The target is a RelE/ParE family toxin from a type II toxin-antitoxin system of Actinomycetes. Its binding site spans helices, strands and loops, and is rich in acidic side chains.

Target sequence: MTDAWTWEYNPDAEHVIAGFPPTVILEVERLADQLAILGRDAVHAGRGPLHGGGLRTLDLYGGRGFLNFIVAEHLRLVLIVRVTWMD

The binder is an antibody Fv, starting as: VH: QVQLVQSGAEVKKPGASVKVSCKASGYDFLRYVMHWVRQAPGQGLEWMGRIKPYTGYTKYAPRLQDRVTMTRDTSTSTVYMELSSLRSEDTAVYYCARSLNNIIPLDYWGQGTTVTVSS VL: DVVMTQSPLSLPVTLGQPASISCKSSQSLVGFLGRNRLNWFQQRPGQSPRRLIYEASKRDSGVPDRFSGSGSGTDFTLKISRVEAEDVGVYYCMQHFHDIRTFGQGTRLEIK

Numbering runs sequentially along each chain, without an antibody scheme. Every structure here is predicted, and every binding outcome is inferred from those predictions rather than measured.

## Variant 1: heavy-chain Arg31Gln

Heavy-chain Arg31, in CDR-H1, hydrogen-bonds to the target backbone at Thr2, Ala4 and Leu75 and rests against Leu75 and Arg76. Predicted affinity falls sharply with glutamine, and no reliable pose emerges. Arginine's reach and hydrogen-bond donors probably outweigh any repulsion from target Arg76.

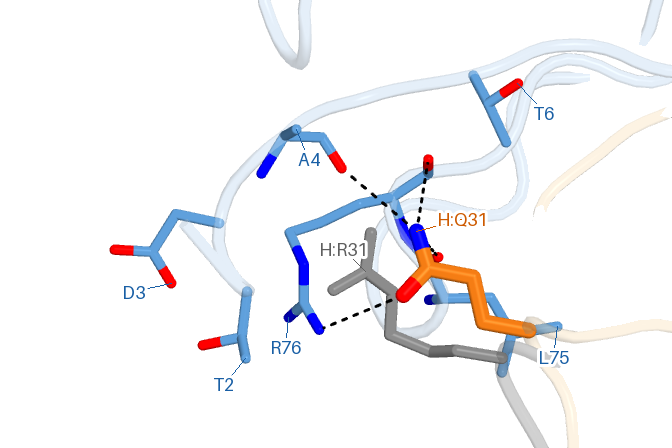
Heavy-chain Arg31Gln, old side chain gray and new orange, with target residues including Ala4, Leu75 and Arg76 in blue. Only one of the repeated predictions is pictured each time, with dashes for its possible hydrogen bonds; only those that persist from model to model count as bonds in the text.

## Variant 2: light-chain Arg35Asn

In CDR-L1, light-chain Arg35 forms a salt bridge with target Asp33. The substitution is predicted to impair binding severely. The antibody cannot be placed confidently, perhaps because short, neutral asparagine cannot replace that charge pair.

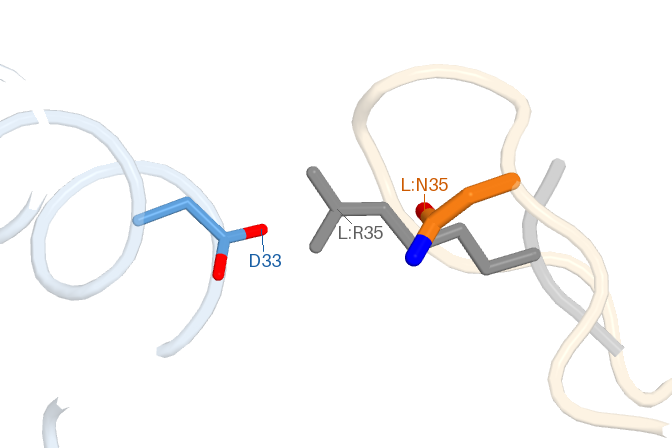
Light-chain Arg35Asn beside target Asp33.

## Variant 3: light-chain Leu33Gly

Light-chain Leu33 lies against the same target Asp33. Glycine is superior by the score, and this variant becomes the running best. It makes no lasting contact itself, but neighboring light-chain Phe32 gains packing against target Glu29. Removing a greasy side chain from beside a carboxylate may help, as may a more flexible loop.

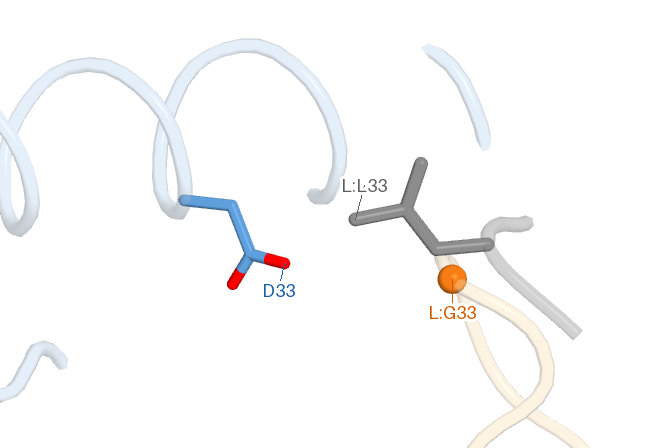
Light-chain Leu33Gly beside target Asp33.

## Variant 4: heavy-chain Arg31Thr

Threonine replaces the arginine that bonds to the backbone of target Thr2, Ala4 and Leu75. The result is far inferior to the running best by the score, with no dependable pose. This small side chain probably cannot span those backbone groups.

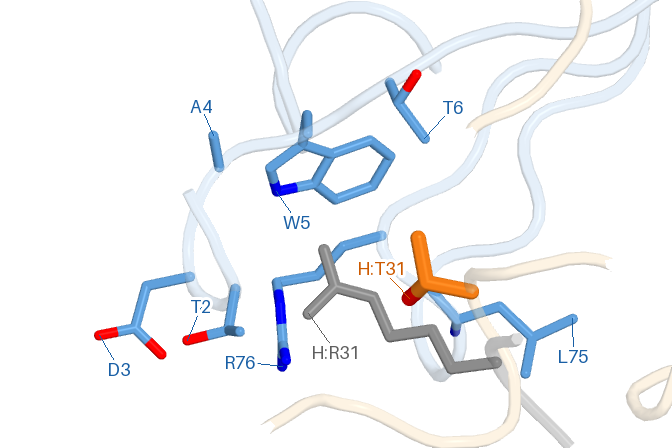
Heavy-chain Arg31Thr with target Thr2, Ala4, Leu75 and Arg76.

## Variant 5: heavy-chain Arg31Lys and Tyr57Phe, light-chain Phe32Ile

Alongside the backbone-binding heavy-chain Arg31, this changes heavy-chain Tyr57, which touches target Asn10 and Pro11, and light-chain Phe32, which covers target Glu29, Arg30 and Asp33. Predicted affinity falls steeply, and the pose is uncertain. Lysine keeps the charge but lacks arginine's flat array of donors, although any of the three substitutions could be responsible.

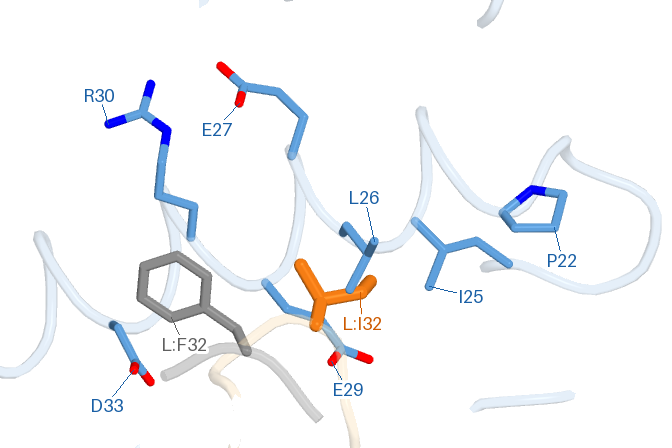
Light-chain Phe32Ile, overlaid on the earlier pose, with target Glu29, Arg30 and Asp33.

## Variant 6: heavy-chain Arg31Asp

Heavy-chain Arg31 sits close to the like charge of target Arg76, and aspartate reverses its sign. This is predicted to impair binding greatly, leaving no trustworthy pose. Together with glutamine and threonine, it suggests that length and hydrogen-bond donation matter more here than complementing target Arg76.

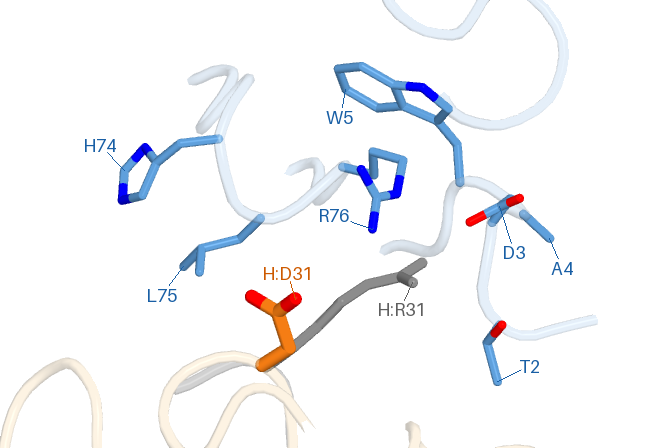
Heavy-chain Arg31Asp, overlaid on the earlier pose, with target Asp3, Leu75 and Arg76.

## Variant 7: heavy-chain Leu100Arg

Heavy-chain Leu100, in CDR-H3, leans on target Thr6. Predicted affinity rises, and the substitution joins the running best. Arginine keeps that contact and adds hydrogen bonds to the target backbone at Ala4, Leu75 and Arg76.

Heavy-chain Arg31 trades its earlier backbone bonds for one to target His74 and a salt bridge with target Asp3, which also accepts a hydrogen bond from heavy-chain Tyr32. The gain likely comes from this wider polar network.

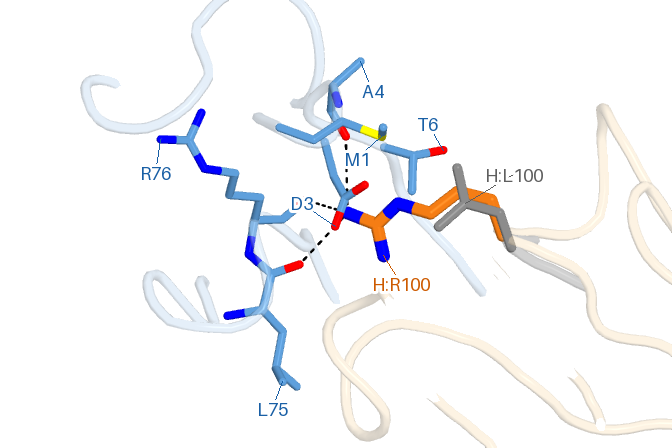
Heavy-chain Leu100Arg with target Ala4, Thr6, Leu75 and Arg76.

## Variant 8: heavy-chain Lys52Leu

In CDR-H2, heavy-chain Lys52 forms a salt bridge with target Glu8 and hydrogen-bonds to the backbone of target Tyr9 and Pro11. By the score, leucine is greatly inferior. No convincing pose appears, plausibly because a hydrocarbon side chain supplies neither interaction.

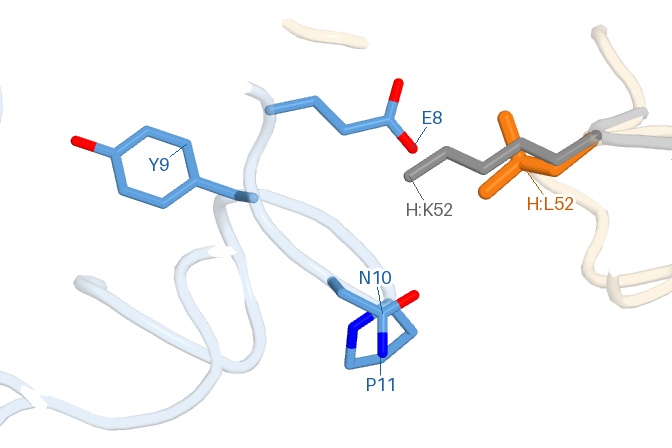
Heavy-chain Lys52Leu, overlaid on the earlier pose, with target Glu8 through Pro11.

## Variant 9: heavy-chain Ile104Asn and Pro105Asp, light-chain Phe32Gly

Neither heavy-chain residue touches the target consistently, while light-chain Phe32 lies across target Glu29, Arg30 and Asp33. The combination is predicted to improve binding, and all three substitutions enter the running best. Light-chain Gly32 now hydrogen-bonds through its backbone to target Glu29. Losing the ring may let the loop approach the helix, but the heavy-chain changes could contribute in ways the contacts do not show.

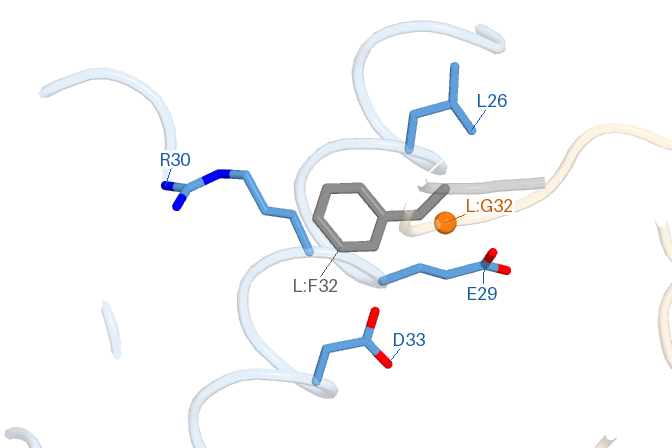
Light-chain Phe32Gly with target Leu26, Glu29, Arg30 and Asp33.

## Variant 10: heavy-chain Lys52Leu in the new background

In the updated running best, heavy-chain Lys52 still engages target Glu8, Tyr9 and Pro11. With leucine, predicted affinity again falls a long way and the pose is unresolved. The changes elsewhere apparently cannot compensate for losing lysine's polar contacts.

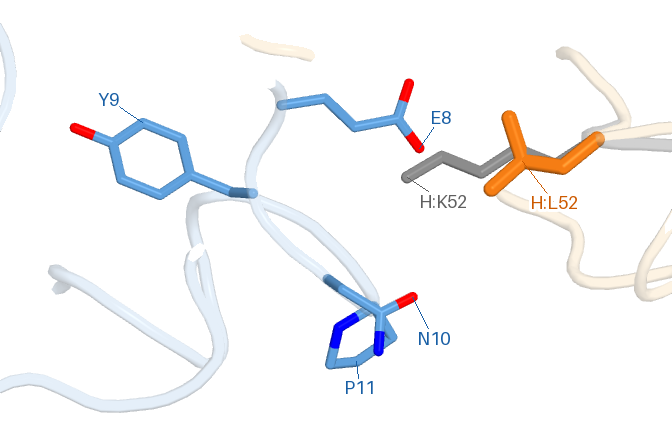
Heavy-chain Lys52Leu, superimposed on the earlier pose, with target Glu8, Tyr9 and Pro11.

## Variant 11: heavy-chain Leu30Thr, Ser99Gly and Arg100Leu

Heavy-chain Leu30 grazes target Leu75, and heavy-chain Ser99 has no stable contact. Heavy-chain Arg100 touches target Asp3 and Thr6 besides making its backbone bonds. This variant is far inferior by the score. The first two positions keep their marginal roles, while leucine retains only the Thr6 contact and heavy-chain Arg31 returns to target Ala4 and Leu75. Undoing the arginine network is the likeliest cause, though it is not isolated here.

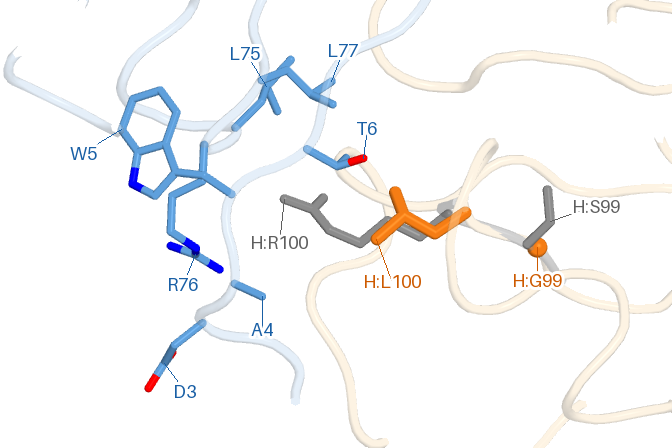
Heavy-chain Arg100Leu and Ser99Gly with target Ala4, Thr6, Leu75 and Arg76.

## Variant 12: heavy-chain Lys52Tyr

Tyrosine takes the place of the lysine paired with target Glu8. Predicted affinity drops heavily, and the complex has no reliable arrangement. Since leucine fares similarly, the missing ammonium group is a likelier explanation than ring bulk alone.

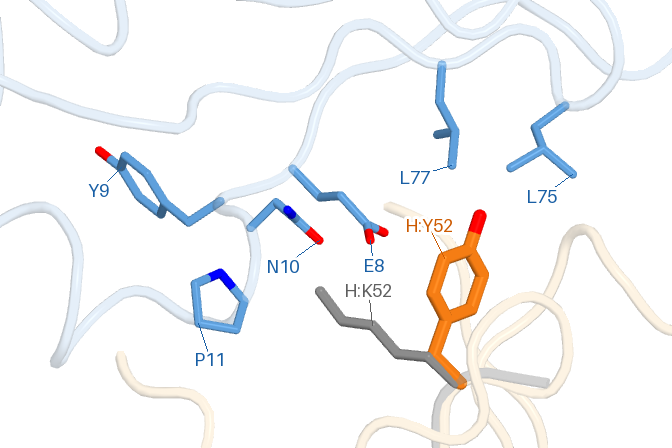
Heavy-chain Lys52Tyr, overlaid on the earlier pose, with target Glu8, Tyr9 and Pro11.

## Variant 13: heavy-chain Lys59Thr, light-chain Gly32Arg and Asp99Lys

Heavy-chain Lys59 forms salt bridges with target Asp12 and Glu14, and light-chain Gly32 bonds to target Glu29. Light-chain Asp99, in CDR-L3, hydrogen-bonds to the backbone of target Ala13 and Glu14 despite the nearby acids. Together the substitutions are predicted to impair binding severely.

Light-chain Arg32 and Lys99 gain salt bridges to target Asp33 and Glu14, respectively. However, the threonine makes no steady contact, the aspartate's backbone bonds vanish, and light-chain His98 loses its packing against target Ala13 and Ile17. New charge pairs seemingly do not repay those losses.

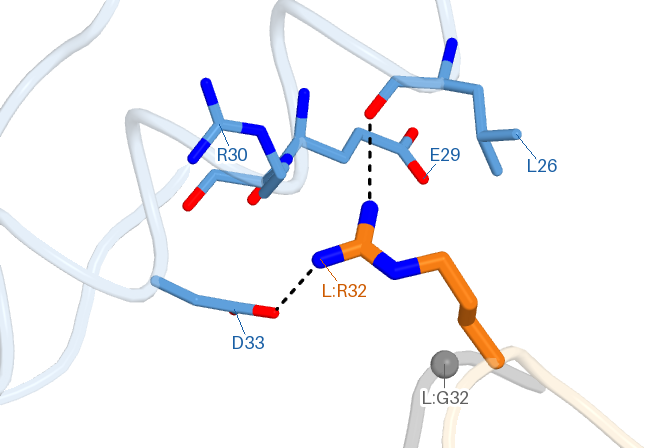
Light-chain Gly32Arg, with the old binder overlaid on the new pose, beside target Leu26, Glu29, Arg30 and Asp33.

## Variant 14: heavy-chain Tyr57Leu and Arg100Ser, light-chain Gly31Tyr

Heavy-chain Tyr57 rests on target Pro11, heavy-chain Arg100 bonds to target Ala4, Leu75 and Arg76, and light-chain Gly31 brushes target Leu26 and Glu29. The score rates this variant far inferior. Leucine preserves the Pro11 contact and the new tyrosine meets target Pro22, Ile25 and Leu26, but serine disengages, the pose shifts, and light-chain Gly32 loses its hydrogen bond. The added packing probably cannot offset the lost polar contacts.

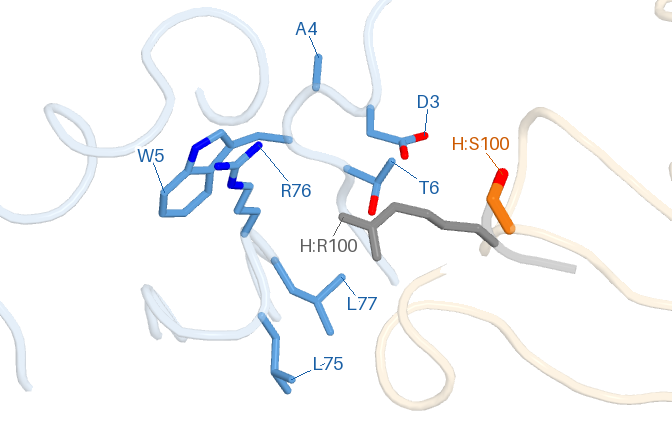
Heavy-chain Arg100Ser with target Ala4, Thr6, Leu75 and Arg76.

## Variant 15: heavy-chain Arg100Leu and Asn101Arg, light-chain Arg35Lys

Heavy-chain Arg100 holds the target backbone, heavy-chain Asn101 now only skims target Thr6, and light-chain Arg35 pairs with target Asp33. Predicted affinity falls, though less steeply than in the other losses. Leucine keeps only the Thr6 contact, lysine does not maintain the Asp33 bridge, and heavy-chain Arg31 releases target Asp3. Heavy-chain Arg101 forms a salt bridge with target Glu8 and touches target Thr6 and Leu77, which may cushion the loss.

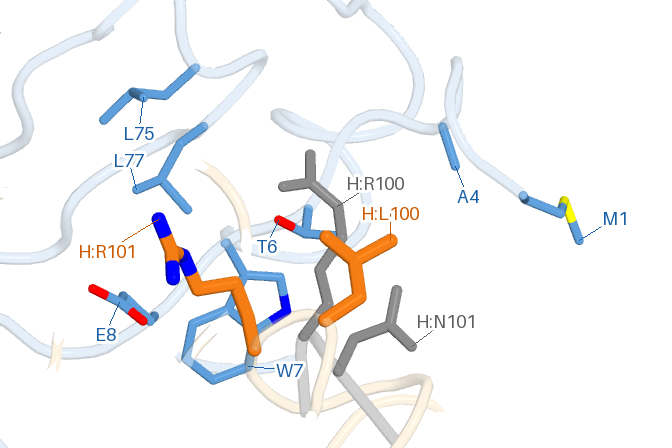
Heavy-chain Arg100Leu and Asn101Arg with target Thr6, Glu8 and Leu77.

## Variant 16: heavy-chain Lys52Arg and Tyr54Leu, light-chain Gly32Tyr

Heavy-chain Lys52 pairs with target Glu8, heavy-chain Tyr54 lies against target Leu75, and light-chain Gly32 bonds to target Glu29. The variant is greatly inferior by the score. The antibody docks differently, with the arginine at target Glu29, the leucine at target Pro22, and the tyrosine at target Asn10 and Leu79. The combination seems to disrupt the original fit, but no single substitution can be blamed.

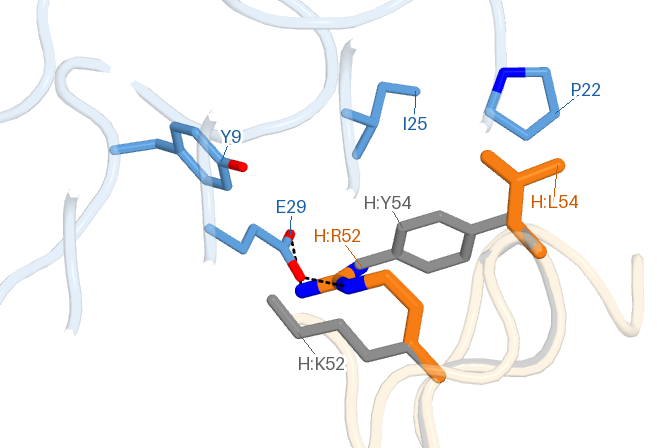
Heavy-chain Lys52Arg and Tyr54Leu, with the old binder overlaid on the new pose, beside target Pro22 and Glu29.

## What the predictions favor

The overall best is variant 9, far superior to the start by the score. It carries heavy-chain Leu100Arg, Ile104Asn and Pro105Asp with light-chain Phe32Gly and Leu33Gly, and its interface is confidently predicted.

Final sequence: VH: QVQLVQSGAEVKKPGASVKVSCKASGYDFLRYVMHWVRQAPGQGLEWMGRIKPYTGYTKYAPRLQDRVTMTRDTSTSTVYMELSSLRSEDTAVYYCARSRNNINDLDYWGQGTTVTVSS VL: DVVMTQSPLSLPVTLGQPASISCKSSQSLVGGGGRNRLNWFQQRPGQSPRRLIYEASKRDSGVPDRFSGSGSGTDFTLKISRVEAEDVGVYYCMQHFHDIRTFGQGTRLEIK

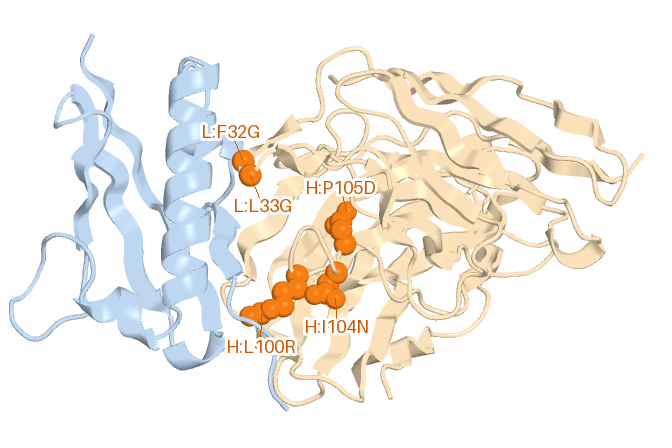
The final complex, target pale blue and binder pale orange, with side chains that differ from the start as orange spheres.

The predictions favor long, positive hydrogen-bond donors aimed at the target's acids and exposed backbone. Single substitutions support heavy-chain Arg31 and Arg100 around target Asp3, Ala4 and His74 through Arg76, heavy-chain Lys52 at target Glu8, and light-chain Arg35 at target Asp33. Beside the target helix bearing Glu29, glycine is favored at light-chain position 33 and, less certainly, 32.

Heavy-chain Tyr54 and Tyr57 supply aromatic packing, while heavy-chain Lys59 and light-chain Asp99 engage target Asp12 through Glu14, although these are varied only in combination. The predictions argue against shortening or neutralizing the basic anchors, and against trading backbone hydrogen bonds for extra bulk or a seemingly better charge match.